Client: The target is a DNA-binding transcriptional regulator of the MarR family, from Actinomycetes. Its sequence is: MGNDELTERERAAWQISIRMLEALRSRLEQQLQADSGLSLADYSVLSVLSEAPGGRLRLYELCREVRWEKSRLHHQLTRMAKRDLVDRERRGSRGIEAAITAHGFAVIREAAPGHAGAVRQLFVNPVSPADLEQFAETANSILRNLDTGQ

The starting design is a 74-residue minibinder: SKRREKRIKFLREMLKFLHEQMKLAAKELKELEKKAEQGDKGVKEERKLLRKFLRKNAKIFKRTKKELEKALAQ

Modelled complex:
């Protein structure tokens, strides 16, 4: 049991972090669905593509940006293509690319203000600017460690 | 009205997005045409895709511009 056990403080910090992230995801999913008819997964894909040069990315690039498994992304893109939010095209030796459609762009642009408002209400407003900055620094330290271990 | 103003802002953003997308695609297509003239046989499908993209988005751009002109005239 020795050095492998979390201390009480370490366990509490870990548990509250997980509870917070799951609660935020659930509330943001509910907000997007009510306001825009979008899932958080829809929004994530549209957001990344709308910012990409030309509105398109190779499938592996998109997987890296949303941090999903390839099979999950394939399934999501299939559902979104049926709703004319994205296209998938084979680009010769470059493989498959995903591209945001004009309709997808209109949808994300209409959804973005309400989503930003939800993030502000749920995540930003409850804390001071100083505490938010410290949270971001802490989160970045953890992300750097996760990215280094790859 | 605020609804009209939001509609106008949205249409302007759509036109800007479509313009930049078509501009980038046209530049890429021009580069691929040069490769084809130099004998690169591997670019045929990509050129076809970009031409289709440009035609589709040009139609949407024209429709969106007409919608903007209509909204501004109100």
């Amino acid at each position: 049991m020795g050095n492998d056990e979390l201390t009480e403080r370490e366990r509490a910090a870990w548990q509250i972090s997980i509870r917070m992230l799951e609660a935020l995801r659930s509330r943001l999913e509910q907000q997007l669905q009510a306001d825009s008819g979008l899932s958080l997964a829809d929004y994530s894909v549209l957001s990344v593509l709308s910012e990409a040069p030309g509105g398109r990315l190779r499938l592996y690039e998109l997987c890296r940006e949303v941090r999903w498994e390839k099979s999950r992304l394939h399934h999501q893109l299939t559902r979104m293509a049926k709703r004319d939010l994205v296209d998938r095209e084979r680009r010769g030796s470059r493989g498959i690319e995903a591209a945001i459609t004009a309709h997808g762009f209109a949808v994300i642009r209409e959804a973005a203000p309400g989503h930003a408002g939800a993030v502000r209400q749920l995540f930003v407003n409850p804390v001071s600017p100083a505490d938010l900055e410290q949270f971001a620094e802490t989160a970045n330290s953890i992300l750097r460690n996760l990215d280094t271990g790859q | 009205s605020k609804r009209r103003e939001k509609r106008i802002k949205f249409l302007r953003e759509m036109l800007k997005f479509l313009h930049e997308q078509m501009k980038l695609a046209a530049k890429e297509l021009k580069e691929l045409e040069k490769k084809a003239e130099q004998g690169d046989k591997g670019v045929k499908e990509e050129r076809k895709l970009l031409r289709k993209f440009l035609r589709k988005n040009a139609k949407i751009f024209k429709r969106t511009k007409k919608e903007l002109e209509k909204a501004l005239a109100q």

Where does it sit on the target?

Consultant: Its two helices lie across a helix, strands and loops of the target. The site runs from a largely nonpolar patch around Ile100, Ala102 and Phe105, past the loop at Gly54, to charged strand residues such as Glu89 and Arg91. All the structures and outcomes here come from computation rather than laboratory measurement.

Client: With the starting design as the baseline, does p.Glu28Tyr, in the binder's first helix, cost us anything in binding?

Consultant: Yes, some binding is predicted to be lost. Glu28 forms salt bridges with target Arg91 and Arg94, which a neutral tyrosine cannot replace. That is a plausible cause, but the mutant cannot be placed reliably on the target, so its contacts are unknown.

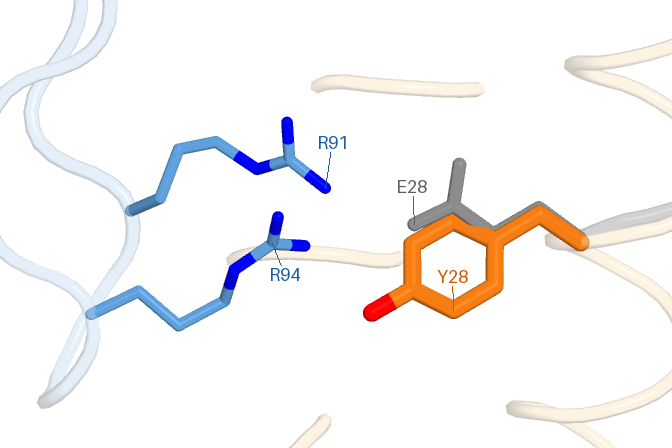
The p.Glu28Tyr mutant is laid onto the baseline pose, with the old side chain gray, the new one orange, and target Arg91 and Arg94 blue. Each close-up shows one of several predicted models, with close polar atoms joined by dashes; the discussion ignores those that don't recur across predictions.

Client: Does p.Glu46Gln, in the second helix, compromise binding relative to the baseline?

Consultant: Yes, it is expected to. Glu46 rests against target Arg91 and pairs with its charge. Glutamine has a similar shape but is neutral, so this design may depend on that attraction, though the mutant's position is too uncertain to tell.

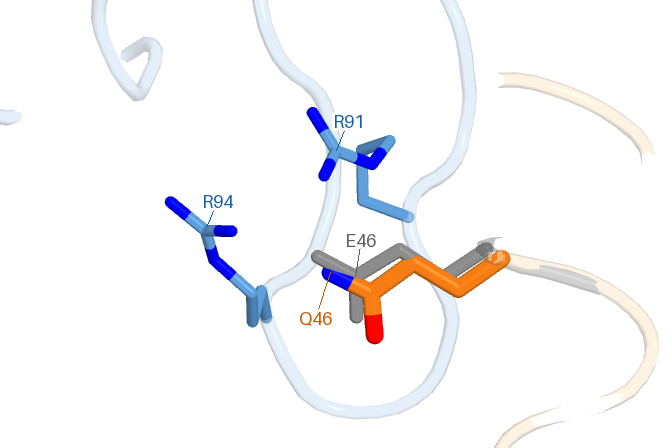
The p.Glu46Gln mutant is overlaid on the baseline pose beside target Arg91 and Arg94.

Client: Would the p.Ala25Asp mutant be a stronger or a weaker candidate for binding?

Consultant: Far stronger, by prediction, and it becomes the baseline. Ala25, in the first helix, has no lasting contact with the target. Aspartate forms a salt bridge with target Arg56, and binder Gln21 also settles against that arginine. The gain probably comes from giving a positive side chain an acidic partner.

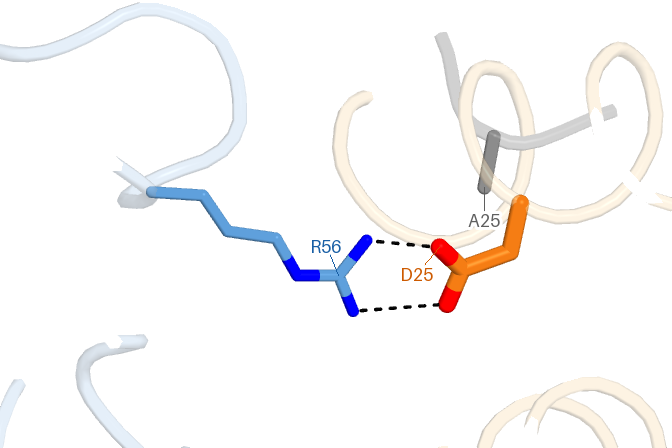
The p.Ala25Asp mutation is shown with target Arg56.

Client: Choose one label for p.Leu49Phe, in the second helix: beneficial, detrimental, or neutral.

Consultant: Detrimental to predicted binding. Leucine and phenylalanine both lie against target Glu89, so the larger ring finds no new partner, while binder Gln21 loses its contact with target Arg56. In this baseline, the added bulk seems to bring no return.

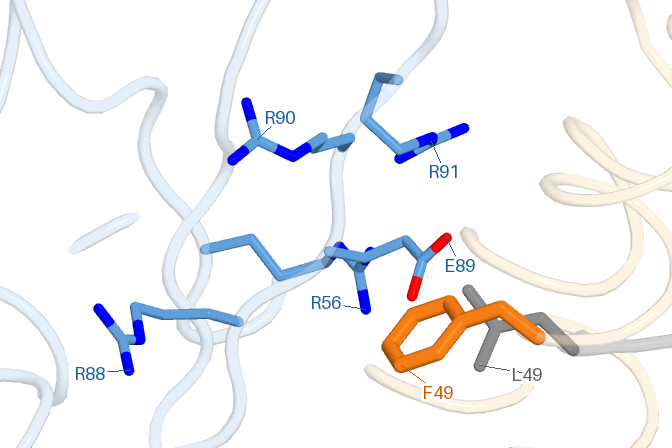
The p.Leu49Phe mutation is shown with target Arg56, Glu89 and Arg91.

Client: Is complex formation favoured or disfavoured by p.Met14Leu, in the first helix?

Consultant: Disfavoured, as modelled. Met14 touches both Ala102 and Phe105 on the target helix, whereas leucine keeps only Phe105. Both side chains are hydrophobic, so the difference probably lies in methionine's longer, more flexible reach.

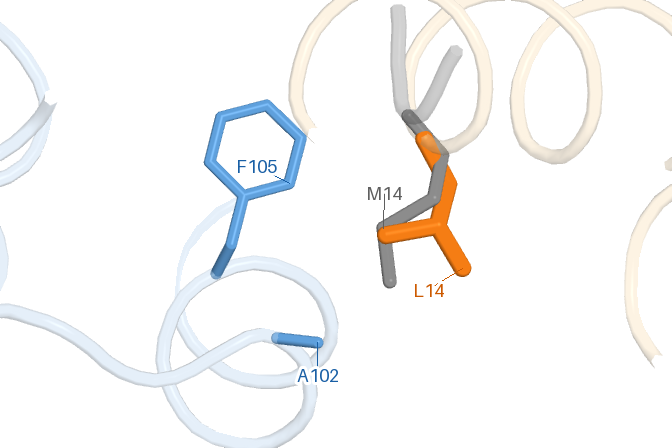
The p.Met14Leu mutation appears beside target Ala102 and Phe105.

Client: Does p.Glu28Trp make the association less stable?

Consultant: Yes, the computed association is less stable. Tryptophan lies against target Arg91 and Arg94, but Arg91 loses its salt bridges to both this position and binder Glu46. Aromatic rings can sit well against arginine, yet here that apparently fails to replace the charge pairing.

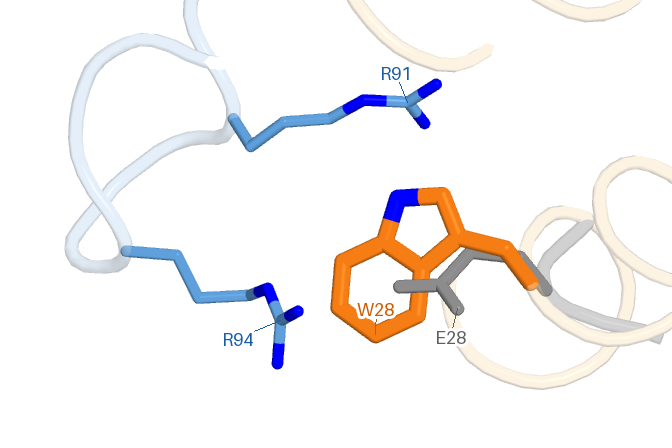
The p.Glu28Trp mutation is drawn with target Arg91 and Arg94.

Client: Does p.Glu46Tyr cost us anything in binding?

Consultant: No cost; predicted binding holds, though the baseline keeps Glu46. Tyrosine rests on target Arg91 and Gly92 without a salt bridge. Arg91 now pairs with binder Asp25 instead of Glu28, binder Gln21 trades packing for a hydrogen bond to target Arg56, and binder Phe17 reaches target Ala102. These rearrangements may offset the missing charge.

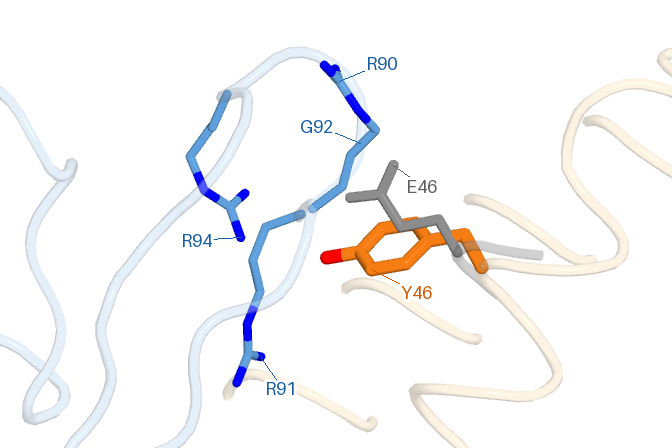
The p.Glu46Tyr mutation is shown with target Arg91 and Gly92.

Client: Does p.Phe17His, in the first helix, compromise binding?

Consultant: Yes, severely, according to the prediction. Phe17 covers target Ile100, Thr101 and Phe105, while histidine retains only Phe105. Binder Gln21 also shifts from target Arg56 to Gly54. The smaller, more polar ring is probably a poor cover for this nonpolar surface.

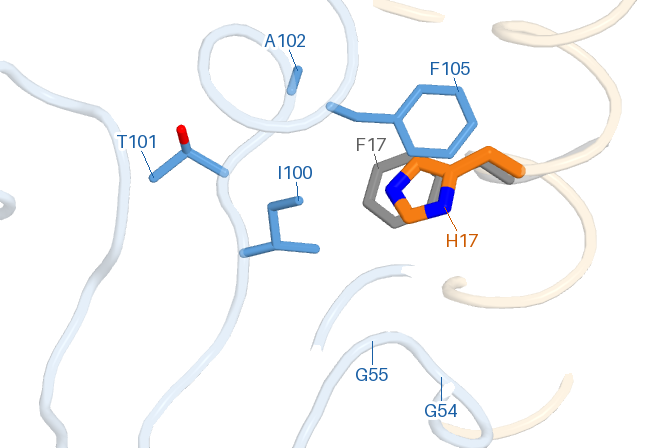
The p.Phe17His mutation appears with target Ile100, Thr101 and Phe105.

Client: Would p.Phe53Arg, in the second helix, give a stronger or a weaker candidate?

Consultant: A much stronger one, as computed, and it is the new baseline. Phe53 only grazes target Arg56, Asp87 and Glu89. Arginine sits near target Arg56 and Arg91, like charges that do not explain a gain. Elsewhere, binder Glu28 pairs with target Arg56 as Gln21 leaves it, and binder Phe17 and Glu20 meet target Ala102 and Gly54, respectively. Those shifts, or attraction to the target's nearby acids, may be responsible.

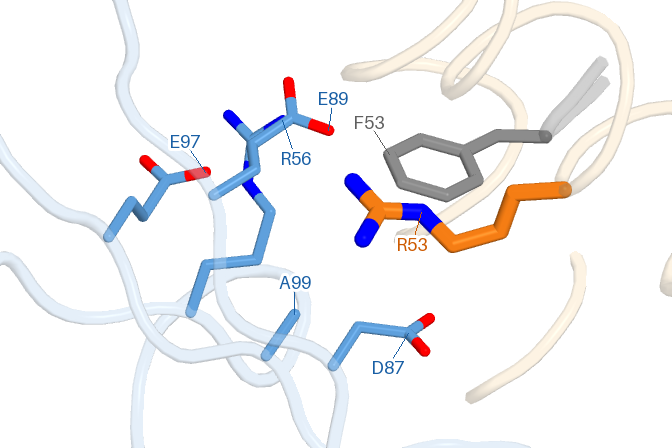
The p.Phe53Arg mutation is shown with target Arg56, Asp87, Glu89 and Glu97.

Client: Is p.Glu46Asp beneficial, detrimental, or neutral?

Consultant: Strongly detrimental, in the prediction. Aspartate keeps the packing and salt bridge with target Arg91 and adds a hydrogen bond to the Gly92 backbone, while binder Glu20 leaves target Gly54. The contacts do not account for so large a drop; perhaps the shorter side chain strains the fit.

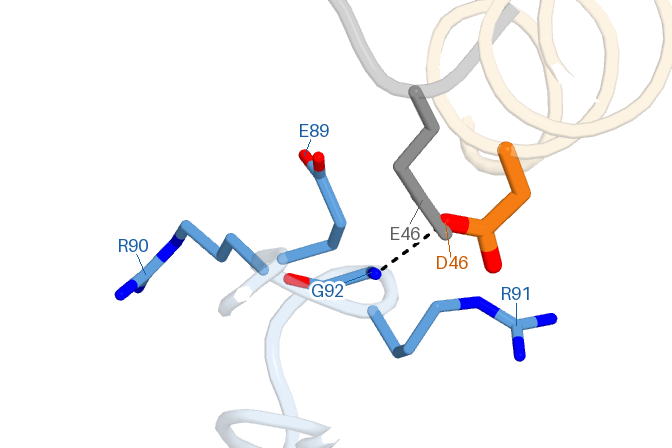
The p.Glu46Asp mutation is drawn beside target Arg91 and Gly92.

Client: Does p.Ile60Arg, in the second helix, favour or disfavour complex formation?

Consultant: It is predicted to disfavour it heavily. Either side chain touches target Ala102, but a long, charged one probably suits that nonpolar spot poorly. Binder Gln21 swaps its hydrogen bond from the target's Ile100 backbone to Arg56, and binder Glu28 and Glu20 lose target Arg56 and Gly54, respectively. A new salt bridge between binder Arg53 and target Glu89 evidently cannot compensate.

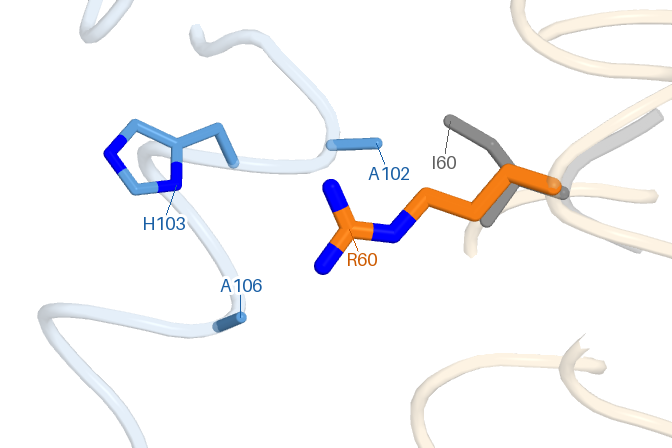
The p.Ile60Arg mutation appears with target Ala102, His103 and Ala106.

Client: Does p.Gln21Glu, in the first helix, make the association less stable?

Consultant: Yes, far less stable, as modelled. Gln21 hydrogen-bonds to the backbone of target Gly54 and Ile100. Glutamate still touches Gly54 but loses those bonds, probably because it lacks the amide that donates hydrogens to backbone carbonyls. Binder Phe17 also loses target Thr101, and binder Glu20 loses Gly54, although binder Arg53 pairs with target Glu89.

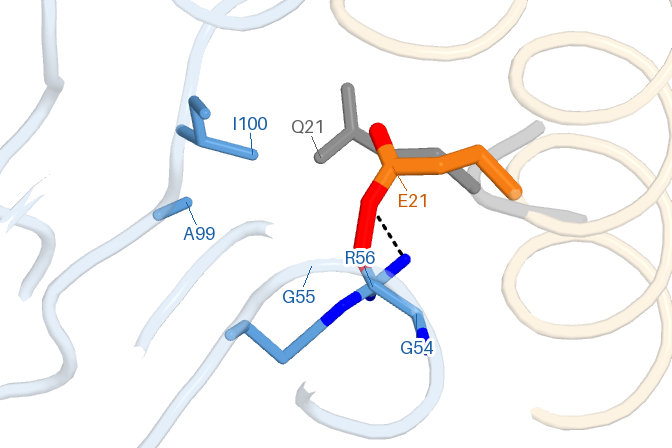
The p.Gln21Glu mutation is shown with target Gly54 and Ile100.

Client: Is there a cost to p.Leu24Val, also in the first helix?

Consultant: Yes, predicted binding falls. Leu24 lies against target Arg56. Valine keeps that contact and adds target Gly54, which binder Glu20 lets go. This exchange offers no clear explanation, though valine's lower preference for helices may contribute.

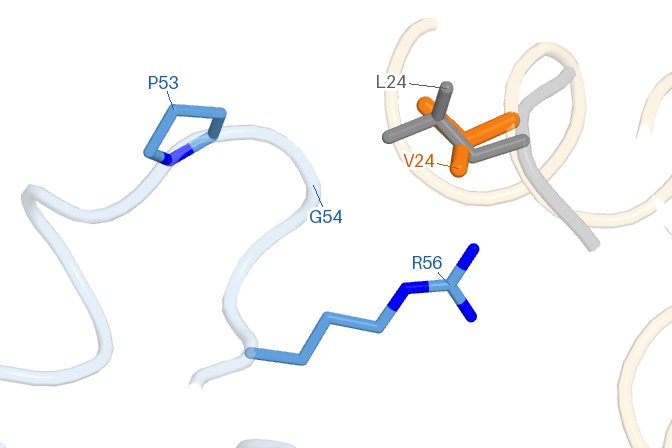
The p.Leu24Val mutation is drawn with target Pro53, Gly54 and Arg56.

Client: Does p.Leu49Phe compromise binding relative to the present baseline?

Consultant: No, it is a predicted improvement, and it joins the baseline. Where leucine touches only target Glu89, the ring now spans Asp87 and Glu89. Binder Glu13 also meets target Phe105, and binder Glu46 hydrogen-bonds to the target's Gly92 backbone. The same mutation is detrimental alongside binder Phe53, so having Arg53 one helical turn away may let the ring settle differently.

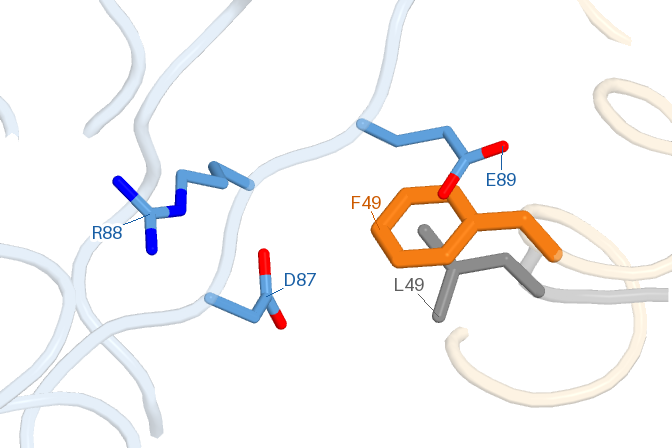
The p.Leu49Phe mutation appears with target Asp87, Arg88 and Glu89.

Client: Would p.Phe49Val make a stronger or a weaker candidate?

Consultant: Weaker, the prediction suggests. Valine keeps target Glu89 but loses Asp87, which also loses its salt bridge with binder Arg53. Farther off, binder Glu13 leaves target Phe105, while binder Phe10 gains target Glu110. Valine seems too short to span this stretch of strand.

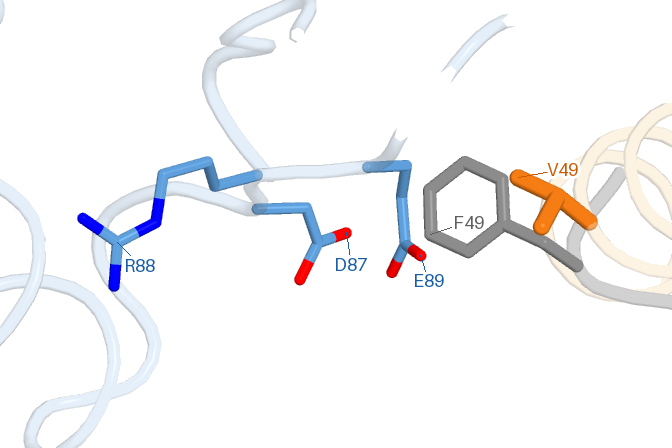
The p.Phe49Val mutation is shown with target Asp87, Arg88 and Glu89.

Client: Which label fits p.Glu13Asp, in the first helix: beneficial, detrimental, or neutral?

Consultant: Neutral, as computed, so Glu13 stays. Aspartate preserves both the contact with target Phe105 and the salt bridge with Arg109, and binder Phe10 picks up target Glu110. The flexible arginine can probably accommodate either length of acid.

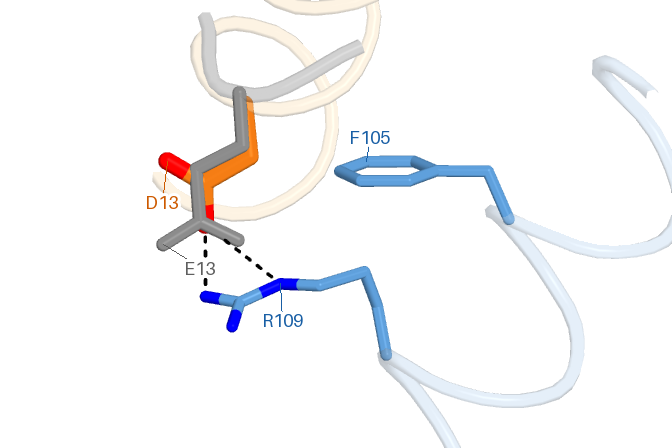
The p.Glu13Asp mutation is drawn beside target Phe105 and Arg109.

Client: On this baseline, is complex formation favoured or disfavoured by p.Glu46Gln?

Consultant: Neither; predicted formation is about the same, and Glu46 stays. Glutamine still rests on target Arg91 but gives up the salt bridge and the Gly92 hydrogen bond, and binder Leu24 loses target Arg56. Unlike the starting design, this baseline may have enough support elsewhere to spare the charge.

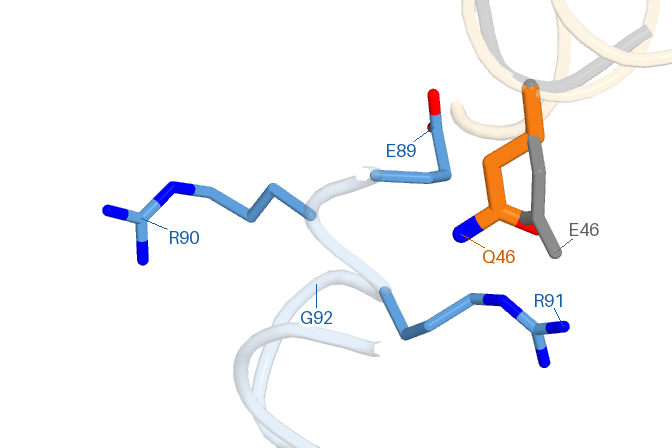
The p.Glu46Gln mutation appears with target Arg91 and Gly92.

Client: Which design ranks best overall?

Consultant: The p.Ala25Asp/p.Leu49Phe/p.Phe53Arg mutant, which has a confidently modelled interface and far better predicted binding than the start. Its sequence is: SKRREKRIKFLREMLKFLHEQMKLDAKELKELEKKAEQGDKGVKEERKFLRKRLRKNAKIFKRTKKELEKALAQ

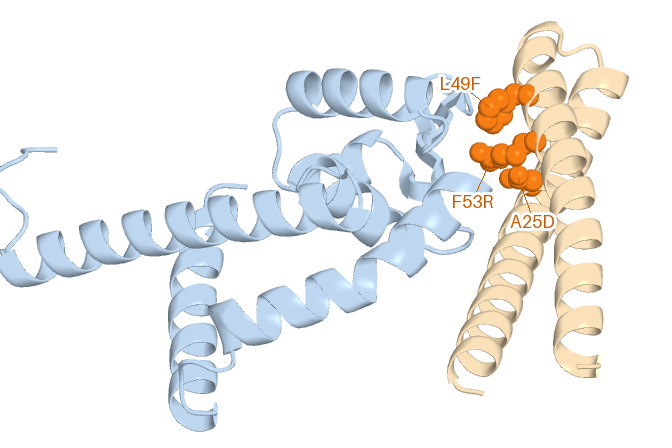
The whole final complex shows the target in pale blue and the binder in pale orange, with the p.Ala25Asp/p.Leu49Phe/p.Phe53Arg side chains as orange spheres.

Client: What does this target want from a binder?

Consultant: The predictions favour hydrophobic cover for the patch around target Ile100, Ala102, Phe105 and Ala106, supplied by binder Phe10, Met14, Phe17 and Ile60. Beside it, they favour an amide at binder position 21 to bond with the target backbone, while either acid at position 13 serves target Arg109.

Over the strands, they favour matched charges. Binder Asp25 and Glu28 pair with target Arg56, which binder Leu24 also touches, and binder Glu28 and Glu46 pair with target Arg91. In the final design, binder Arg53 meets target Asp87 and Glu97, and binder Lys56 meets target Asp84. Phenylalanine is preferred at binder position 49, but only with Arg53 present.

In the binder, the predictions argue against aromatics at 28, histidine at 17, arginine at 60, an acid at 21, and shorter side chains at 14, 24, 46 and 49. Position 46 can do without its charge in the designs carrying Asp25 where that is tried, so each mutation needs judging in the design that will carry it.